# Changing a minibinder against an integrase family protein

The starting design is an 83-residue helical minibinder that lays its fourth helix across the target, an integrase family protein from Bacillales, with its first helix alongside. All structures and outcomes here are computed predictions, and none has been checked in the laboratory.

Target sequence: MNYLKGFNNYLEDMDKSERTIVSYLNTISQFSNWLIKEKFIDDLSIVATREIKAYRQILLEKYSPATVNQKLACIKTFYKFMTQTHIIKEDPAKYIKLQKVDNIKSQYMTRAEELRVMSKAKEKGIKAYAILMVLLKCGLRPSELSSLTLDCLFLDKEPTLLVKDSKRNKSRYVPIPMDTCKALNAWIDERNKSDKIYHTRSKYVFTSQRQDRLEVRAIQRVVEVIGIEAGVELYCIRLRATYANSLIQNANIPLSALATLMGHDSIQTTSRYTTINEQDKRRYVNSISEI

Starting design: MIKLDMPSLFKFLEENKDLSEEEFKKKLSDLRKEFLEYRKKNKDLRKKFGFENPKIFKVWYDGVVDLMLDVVFEYYLRIKEKQ

Predicted starting complex, target first:
Amino acid sequence: MNYLKGFNNYLEDMDKSERTIVSYLNTISQFSNWLIKEKFIDDLSIVATREIKAYRQILLEKYSPATVNQKLACIKTFYKFMTQTHIIKEDPAKYIKLQKVDNIKSQYMTRAEELRVMSKAKEKGIKAYAILMVLLKCGLRPSELSSLTLDCLFLDKEPTLLVKDSKRNKSRYVPIPMDTCKALNAWIDERNKSDKIYHTRSKYVFTSQRQDRLEVRAIQRVVEVIGIEAGVELYCIRLRATYANSLIQNANIPLSALATLMGHDSIQTTSRYTTINEQDKRRYVNSISEI
Amino acid sequence: MIKLDMPSLFKFLEENKDLSEEEFKKKLSDLRKEFLEYRKKNKDLRKKFGFENPKIFKVWYDGVVDLMLDVVFEYYLRIKEKQ
Repeated sequence: MNYLKGFNNYLEDMDKSERTIVSYLNTISQFSNWLIKEKFIDDLSIVATREIKAYRQILLEKYSPATVNQKLACIKTFYKFMTQTHIIKEDPAKYIKLQKVDNIKSQYMTRAEELRVMSKAKEKGIKAYAILMVLLKCGLRPSELSSLTLDCLFLDKEPTLLVKDSKRNKSRYVPIPMDTCKALNAWIDERNKSDKIYHTRSKYVFTSQRQDRLEVRAIQRVVEVIGIEAGVELYCIRLRATYANSLIQNANIPLSALATLMGHDSIQTTSRYTTINEQDKRRYVNSISEI
Repeated sequence: MIKLDMPSLFKFLEENKDLSEEEFKKKLSDLRKEFLEYRKKNKDLRKKFGFENPKIFKVWYDGVVDLMLDVVFEYYLRIKEKQ
């Protein structure tokens, strides 16, 4: 088959790993062999939706719904390739629904998962705990955490942090819950005890062992390792999704909203902050700590 | 209209995950517009969320929309990377 060579190139252009490409090609080869043997179809370009549905039923007899979904997703990707390259006019897999899997993991953590993760982060040490607390309770991207500077932390009576986003030319203020503020203070005290001048003079909140700034990949690694130790599939997006979900459940006012009203970089030092309703500010701060 | 919460937005993601990146961005842009128009048309929404200041509510609501759609887009990219 000529189509498998083209599909291989298509998958390489999508930057798929060699292991993934081998898996996809094997899945299509198995489908092709079944078509020849059971349907007397030796050309993948003439396959109709009904043959793919028939194959799904065969797969369901042999595999779990999750495995069937993986194989069907591969077949759908293959026919997307065939359609995009104009080998076929209409995609026969376009409307094929995947099997419902009742135990698909949520894209945000449950409360039980959150407790296990934070317990393991605390066991890991003050630095790892502070990293996880900021990602989960302040909703920063790992790139934003990596770039966070000490002069953007306001850890006084109404703790806030300033997130600068040079790509969007926008800044936002984010409130810091009291438990997260304690974690940040403990970490900053620890980093300031370092015997390395590039740690104690660093402008960055999070330093690495050998540099004045903790890189994005190092943050991602910390999160992944803690997830493994907690028995939770964990990555930075899942922490942000958990934070985003909590904002609606708690009906909170993020201080980034206040900063937008008051302009960049001035929430702590400007009298404009005093023009905002004190009830809204206090309600927001108090509700965040309960996340 | 899709409810502004993560479960509803993940359902939106599941229904649209096979779109190209450009088509998906278009869907997100249209969805963002729908959320903002819903805020403008539904005067009681602010009171439902317990905000007294309309200006603060607008900034909060639009910020939550942008955060949630950003998370959805990052998951879309993760799904496409695995495919």

On helix 4, binder V64, L67, M68 and V71 cover a target helix from R240 to I248. Binder D70 and E74 form salt bridges with target arginines, while binder M6, P7 and F10 gather around target Y108. Each step makes changes to the running best, initially this design.

## 1. I56M+W60T

On helix 4, binder I56 grazes target A257 and I276, and binder W60 rests on target A251. After I56M+W60T, how well is the binder predicted to bind?

About as well as before, so the starting design stays. M56 meets target N277 and T60 meets target L258 in a shifted pose, perhaps offsetting the lost ring.

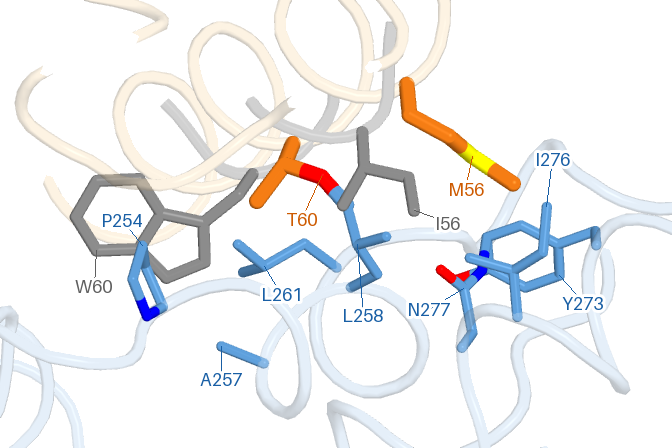
I56M+W60T near target L258, I276 and N277, with old side chains gray, new ones orange and target residues blue. In every panel, a dashed line is a polar contact in that particular model; the text follows the consensus of the predictions, so the two can differ.

## 2. D5F

Binder D5, in the opening loop, has no stable target contact. If we introduce D5F, does predicted binding go down?

Yes, it drops sharply, and the change is discarded. No reliable pose emerges, so contacts cannot explain the loss. Aspartate often caps the start of a helix, and may do so here.

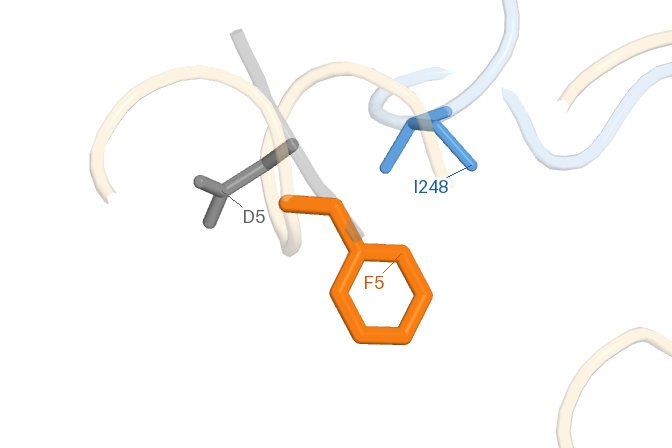
D5F near target I248, with the variant laid onto the earlier pose.

## 3. M68L+Y75F

On helix 4, binder M68 touches target A244 and I248. Binder Y75 lies against target I237 and hydrogen-bonds to target Y235 and the Q107 backbone. Does M68L+Y75F weaken modelled binding?

No, it looks unaffected, and the running best stays. L68 keeps the same partners, while F75 loses the hydrogen bonds and adds target A241. Helix 1 loses some contact with target Y108. The tyrosine hydroxyl seems dispensable in this pairing.

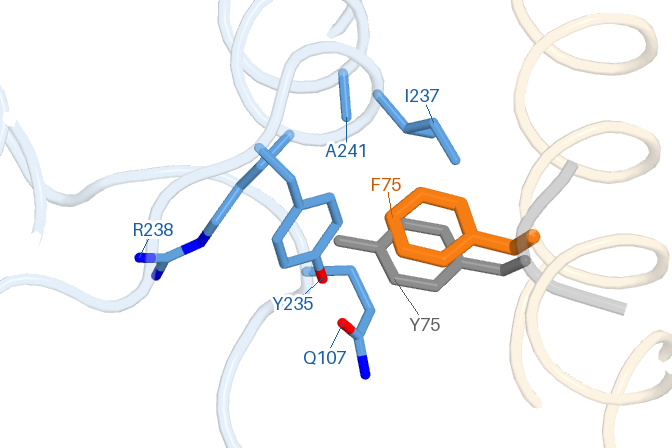
Y75F among target Q107, Y235, I237 and A241.

## 4. V59E

Binder V59, on helix 4, brushes target T260. After V59E, how well is the binder expected to bind?

Probably about as well as before, so the change is not kept. E59 only skims target S256 and T260, suggesting an edge position where a charge can stay in water.

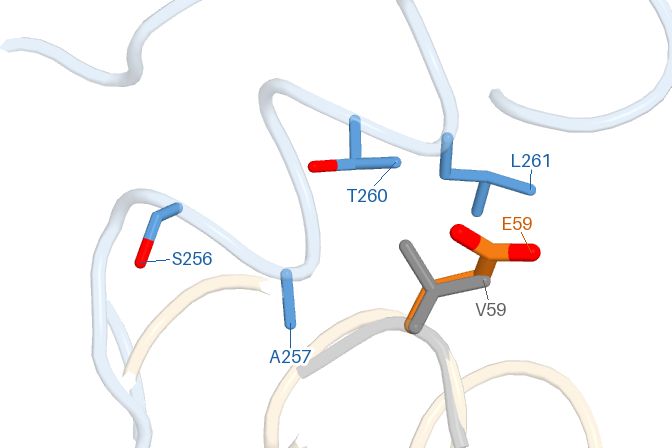
V59E beside target S256 and T260.

## 5. M6F+F10Y

On helix 1, binder M6 touches target Y108, A244 and N245, and binder F10 touches target Q107 and Y108. With M6F+F10Y, does predicted binding go down?

No, it holds steady, and neither change is kept. F6 sits against target Y108, A241 and A244, while Y10 hardly reaches target Q107. Binder F51 gains target A251, so gains and losses may cancel.

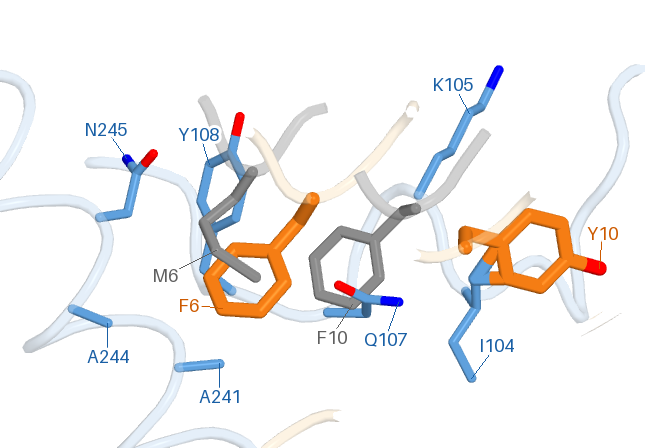
M6F+F10Y near target Q107, Y108, A241 and A244.

## 6. F12W+V59K

Binder F12, on helix 1, has no lasting target contact, and binder V59 brushes target T260. Does F12W+V59K weaken predicted binding?

No, it strengthens it, and this becomes the running best. Neither new side chain holds a target contact, so the contacts leave the gain unexplained. The pose shifts, but neither change can be credited alone.

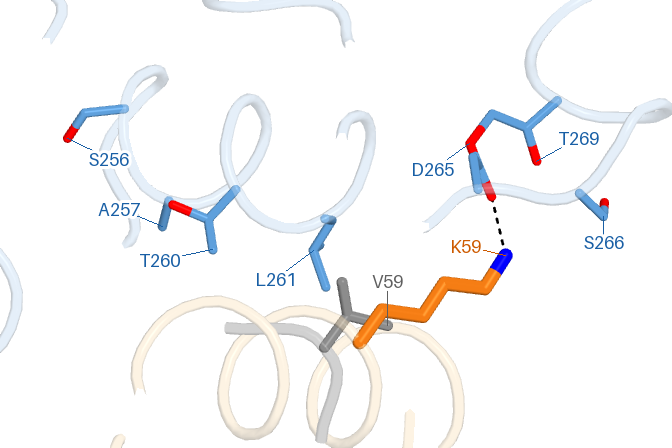
V59K with target T260, L261 and D265.

## 7. L67N+M68R

Midway along helix 4, binder L67 lies on target Y243 and A244, and binder M68 on target A244 and I248. After L67N+M68R, how well is the binder predicted to bind?

Far less well, and the pair is dropped. The binder has no dependable pose. A likely reason is the cost of burying polar and charged groups against a hydrophobic patch.

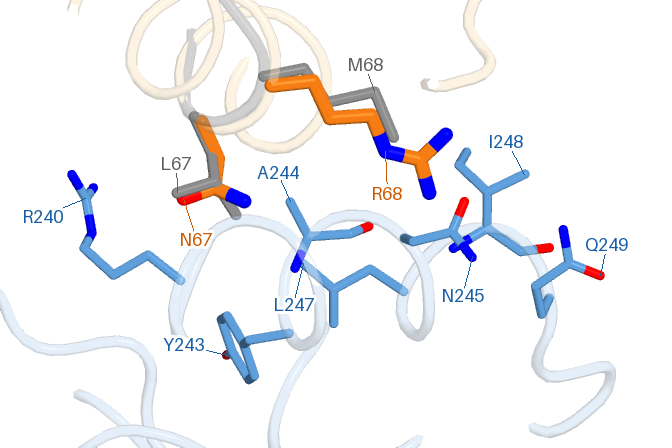
L67N+M68R laid onto the earlier pose, near target Y243, A244 and I248.

## 8. M68A

Binder M68 still reaches from helix 4 to target A244 and I248. If we introduce M68A, does computed binding go down?

No, it goes up, and M68A joins the running best. A68 makes no steady contact, but binder M6 gains target I248 and binder R78 regains target I237. A smaller side chain may let its neighbors settle closer.

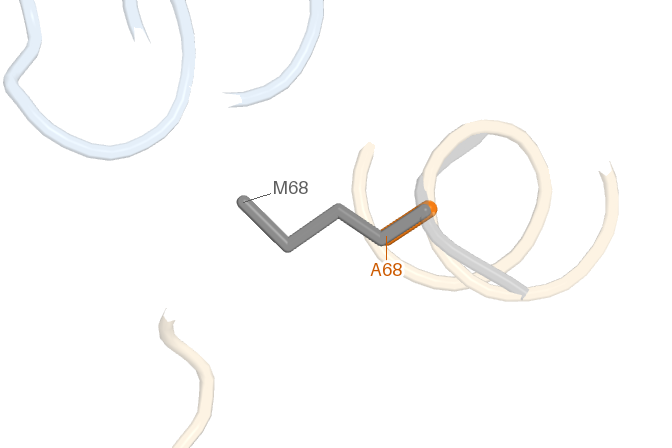
M68A, with the old binder laid onto the new pose.

## 9. K25V+D66T

Binder K25, on helix 2, has no regular target partner, and binder D66, on helix 4, grazes target T269. Does K25V+D66T weaken predicted binding?

No, it looks unaffected, and the running best stays. Binder L4 picks up target I248, but neither new residue engages the target, which may be why little changes.

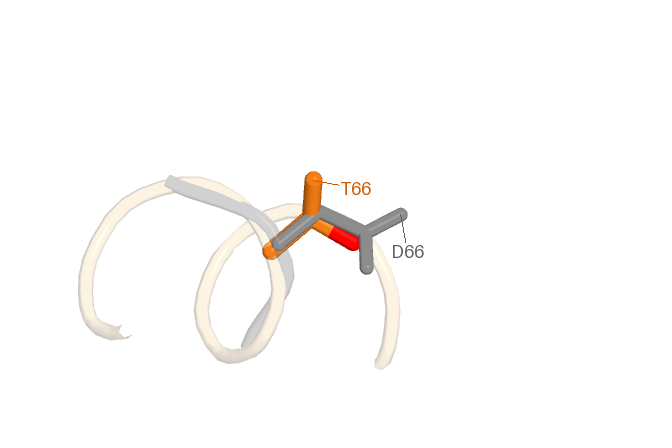
D66T, with the old binder placed on the new pose.

## 10. S8G+F51V

Binder S8, on helix 1, lacks a stable contact, and binder F51, in a loop, lightly touches target N250 and L258. After S8G+F51V, how well is the binder expected to bind?

Probably better than before, and both changes are carried forward. V51 nestles against target I253 and L258, binder L4 gains target I248, and G8 has no steady partner. Compact valine may suit this hydrophobic spot, though its effect cannot be separated from glycine's.

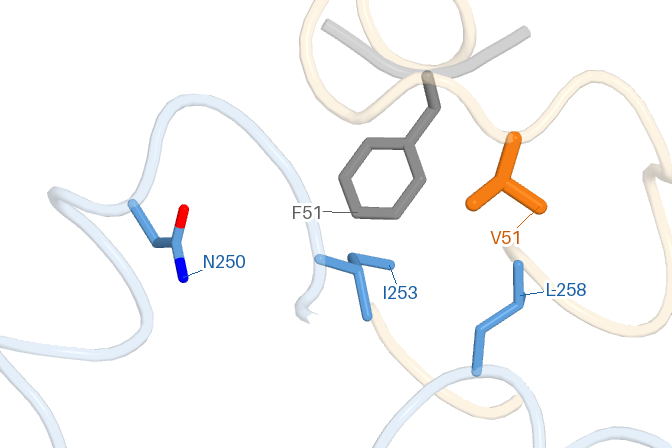
F51V beside target N250, I253 and L258.

## 11. K48F+E74K

Binder K48, on helix 3, skims target A251 and N252. Binder E74, on helix 4, touches target I237 and forms a salt bridge with target R240. With K48F+E74K, does predicted binding go down?

Yes, it drops steeply, and the pair is rejected. F48 skims the same residues, while K74 loses the salt bridge and sits near target R141. Repulsion between positive charges is the likely cause, although F48 may contribute.

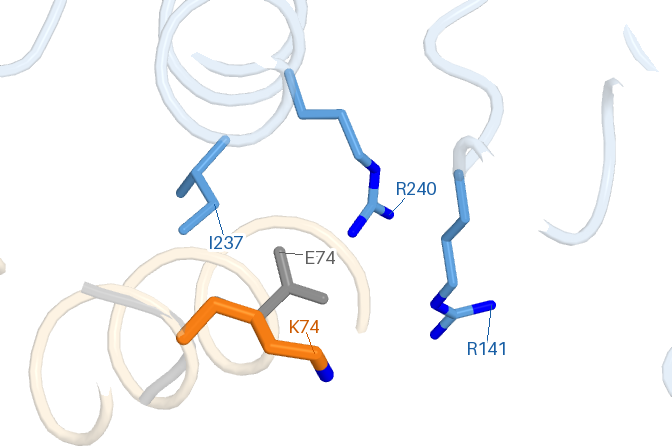
E74K among target R141, I237 and R240.

## 12. F10L+F49L

Binder F10 rests on target Q107 and Y108. Binder F49, on helix 3, shares a backbone hydrogen bond with target I253. Does F10L+F49L weaken modelled binding?

Yes, greatly, so neither change is kept. L10 retains both partners and adds target I104, but L49 loses steady contact. The F49 ring may help position the backbone for its bond, though either change could be responsible.

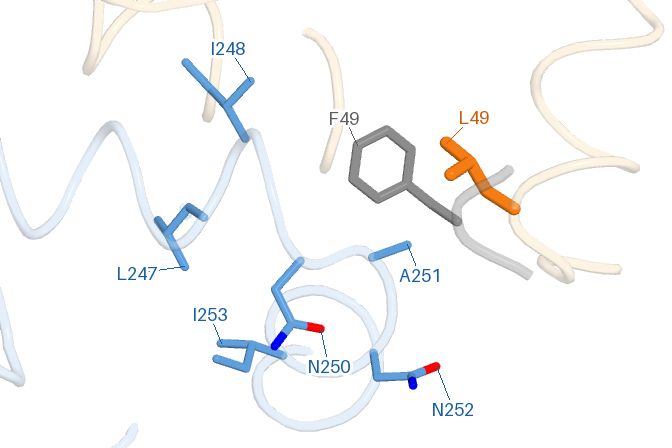
F49L near target A251, N252 and I253.

## 13. E74Q

Binder E74 lies on target I237 and pairs with target R240. After E74Q, how well is the binder predicted to bind?

About as well as before, so E74 stays. Q74 still touches target I237 and now hydrogen-bonds to target R240. A neutral polar group seems sufficient, which suggests that the lost salt bridge alone does not explain step 11.

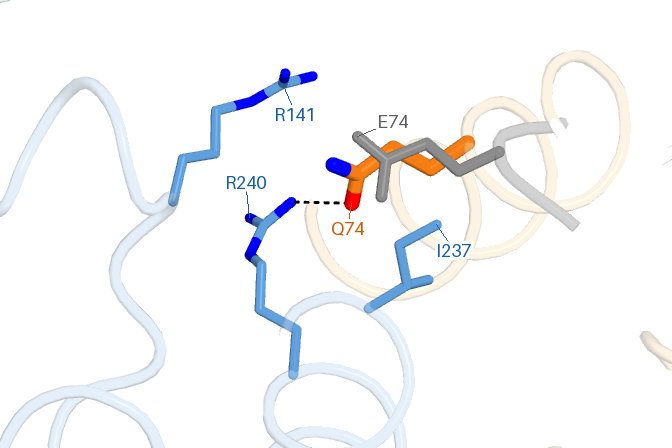
E74Q beside target R141, I237 and R240.

## 14. F49E+R78M

Binder F49 bonds through its backbone to target I253, and binder R78, late in helix 4, lies against target Y235 and I237. If we introduce F49E+R78M, does computed binding go down?

Yes, it drops, and the running best stays. E49 loses the bond and only brushes the target loop from N250 to I253, while M78 keeps just target Y235. Either loss could matter.

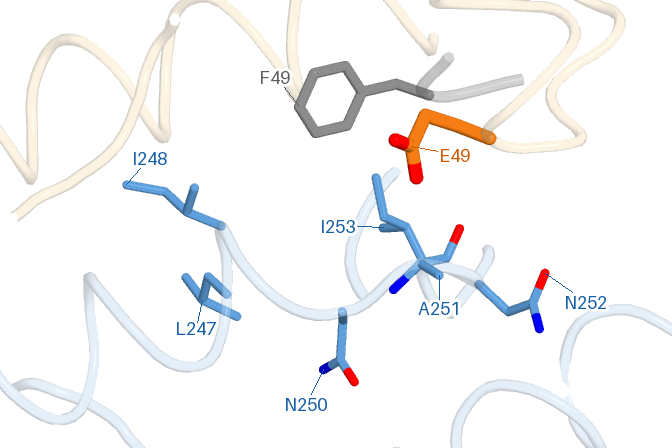
F49E alongside target N250, A251, N252 and I253.

## 15. K59H+L67K

On helix 4, binder K59 grazes target L261, and binder L67 covers target Y243 and A244. Does K59H+L67K weaken predicted binding?

Yes, it does, and the pair is set aside. H59 meets target M262, and K67 keeps target Y243 but trades A244 for L247. Binder I56 and W60 gain target L258, yet a charge on the hydrophobic patch may cost more than these contacts return.

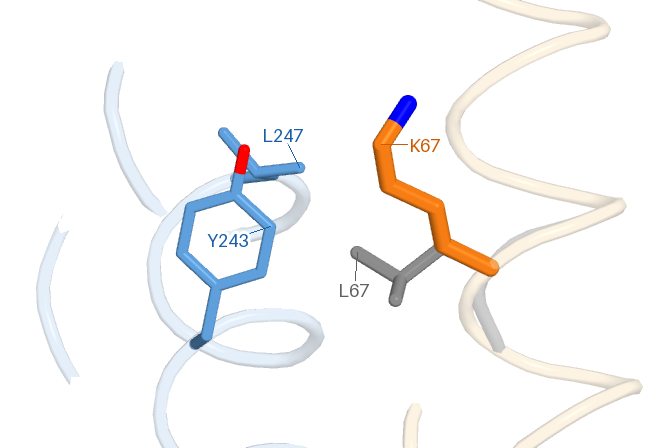
L67K near target Y243 and L247, with the old binder laid onto the new pose.

## 16. F49L+V71F

Binder F49 holds its backbone bond to target I253, and binder V71, on helix 4, sits against target R240 and A241. After F49L+V71F, how well is the binder expected to bind?

Probably far less well, and the changes are discarded. No trustworthy pose is found. Phenylalanine may be too bulky at position 71, but F49L also features in step 12 and could account for the loss.

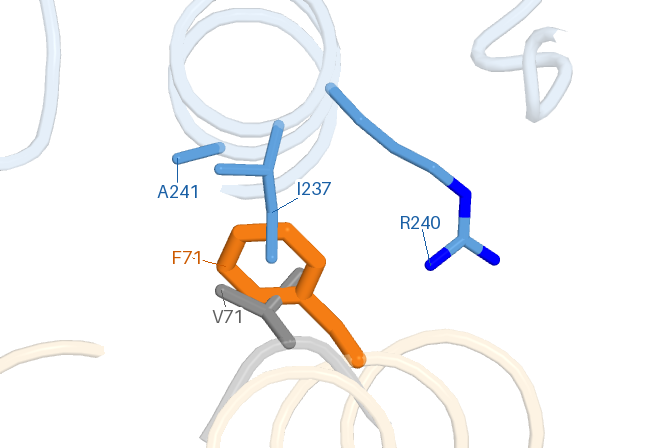
V71F near target I237, R240 and A241.

## What this target wants from a binder

The overall best design carries S8G+F12W+F51V+V59K+M68A. It is predicted to bind far better than the start, with a confidently modelled interface.

Final design: MIKLDMPGLFKWLEENKDLSEEEFKKKLSDLRKEFLEYRKKNKDLRKKFGVENPKIFKKWYDGVVDLALDVVFEYYLRIKEKQ

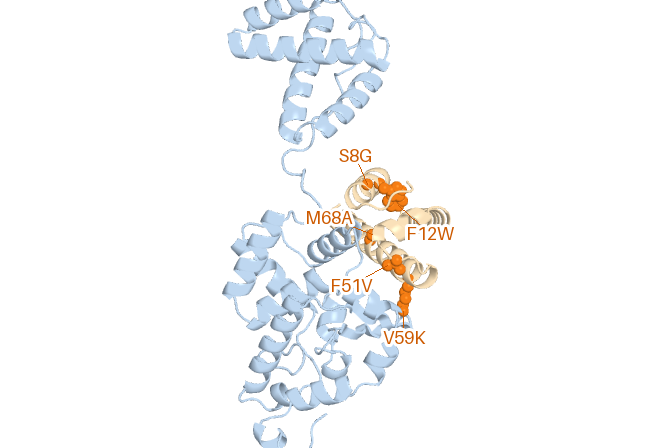
The final complex, with the target pale blue, the binder pale orange and side chains that differ from the start as orange spheres.

The predictions favor a hydrophobic face on helix 4, with binder V64, L67 and V71 covering the target helix from R240 to I248, and a small alanine at binder position 68. On one flank, binder M6, P7 and F10 cover target Y108, while an aromatic ring at binder position 75 and the long R78 side chain meet target Y235 and I237. On the other, nonpolar binder V51, I56 and W60 meet the target patch of I253, L258, L261 and M262. Facing target R141 and R240, the best design keeps acidic D70 and E74, though glutamine serves about equally at 74.

The predictions disfavor phenylalanine at binder position 5. On evidence from paired changes only, they also argue against replacing F49, polar or charged residues at 67, positive charge at 68 or 74, and bulk at 71.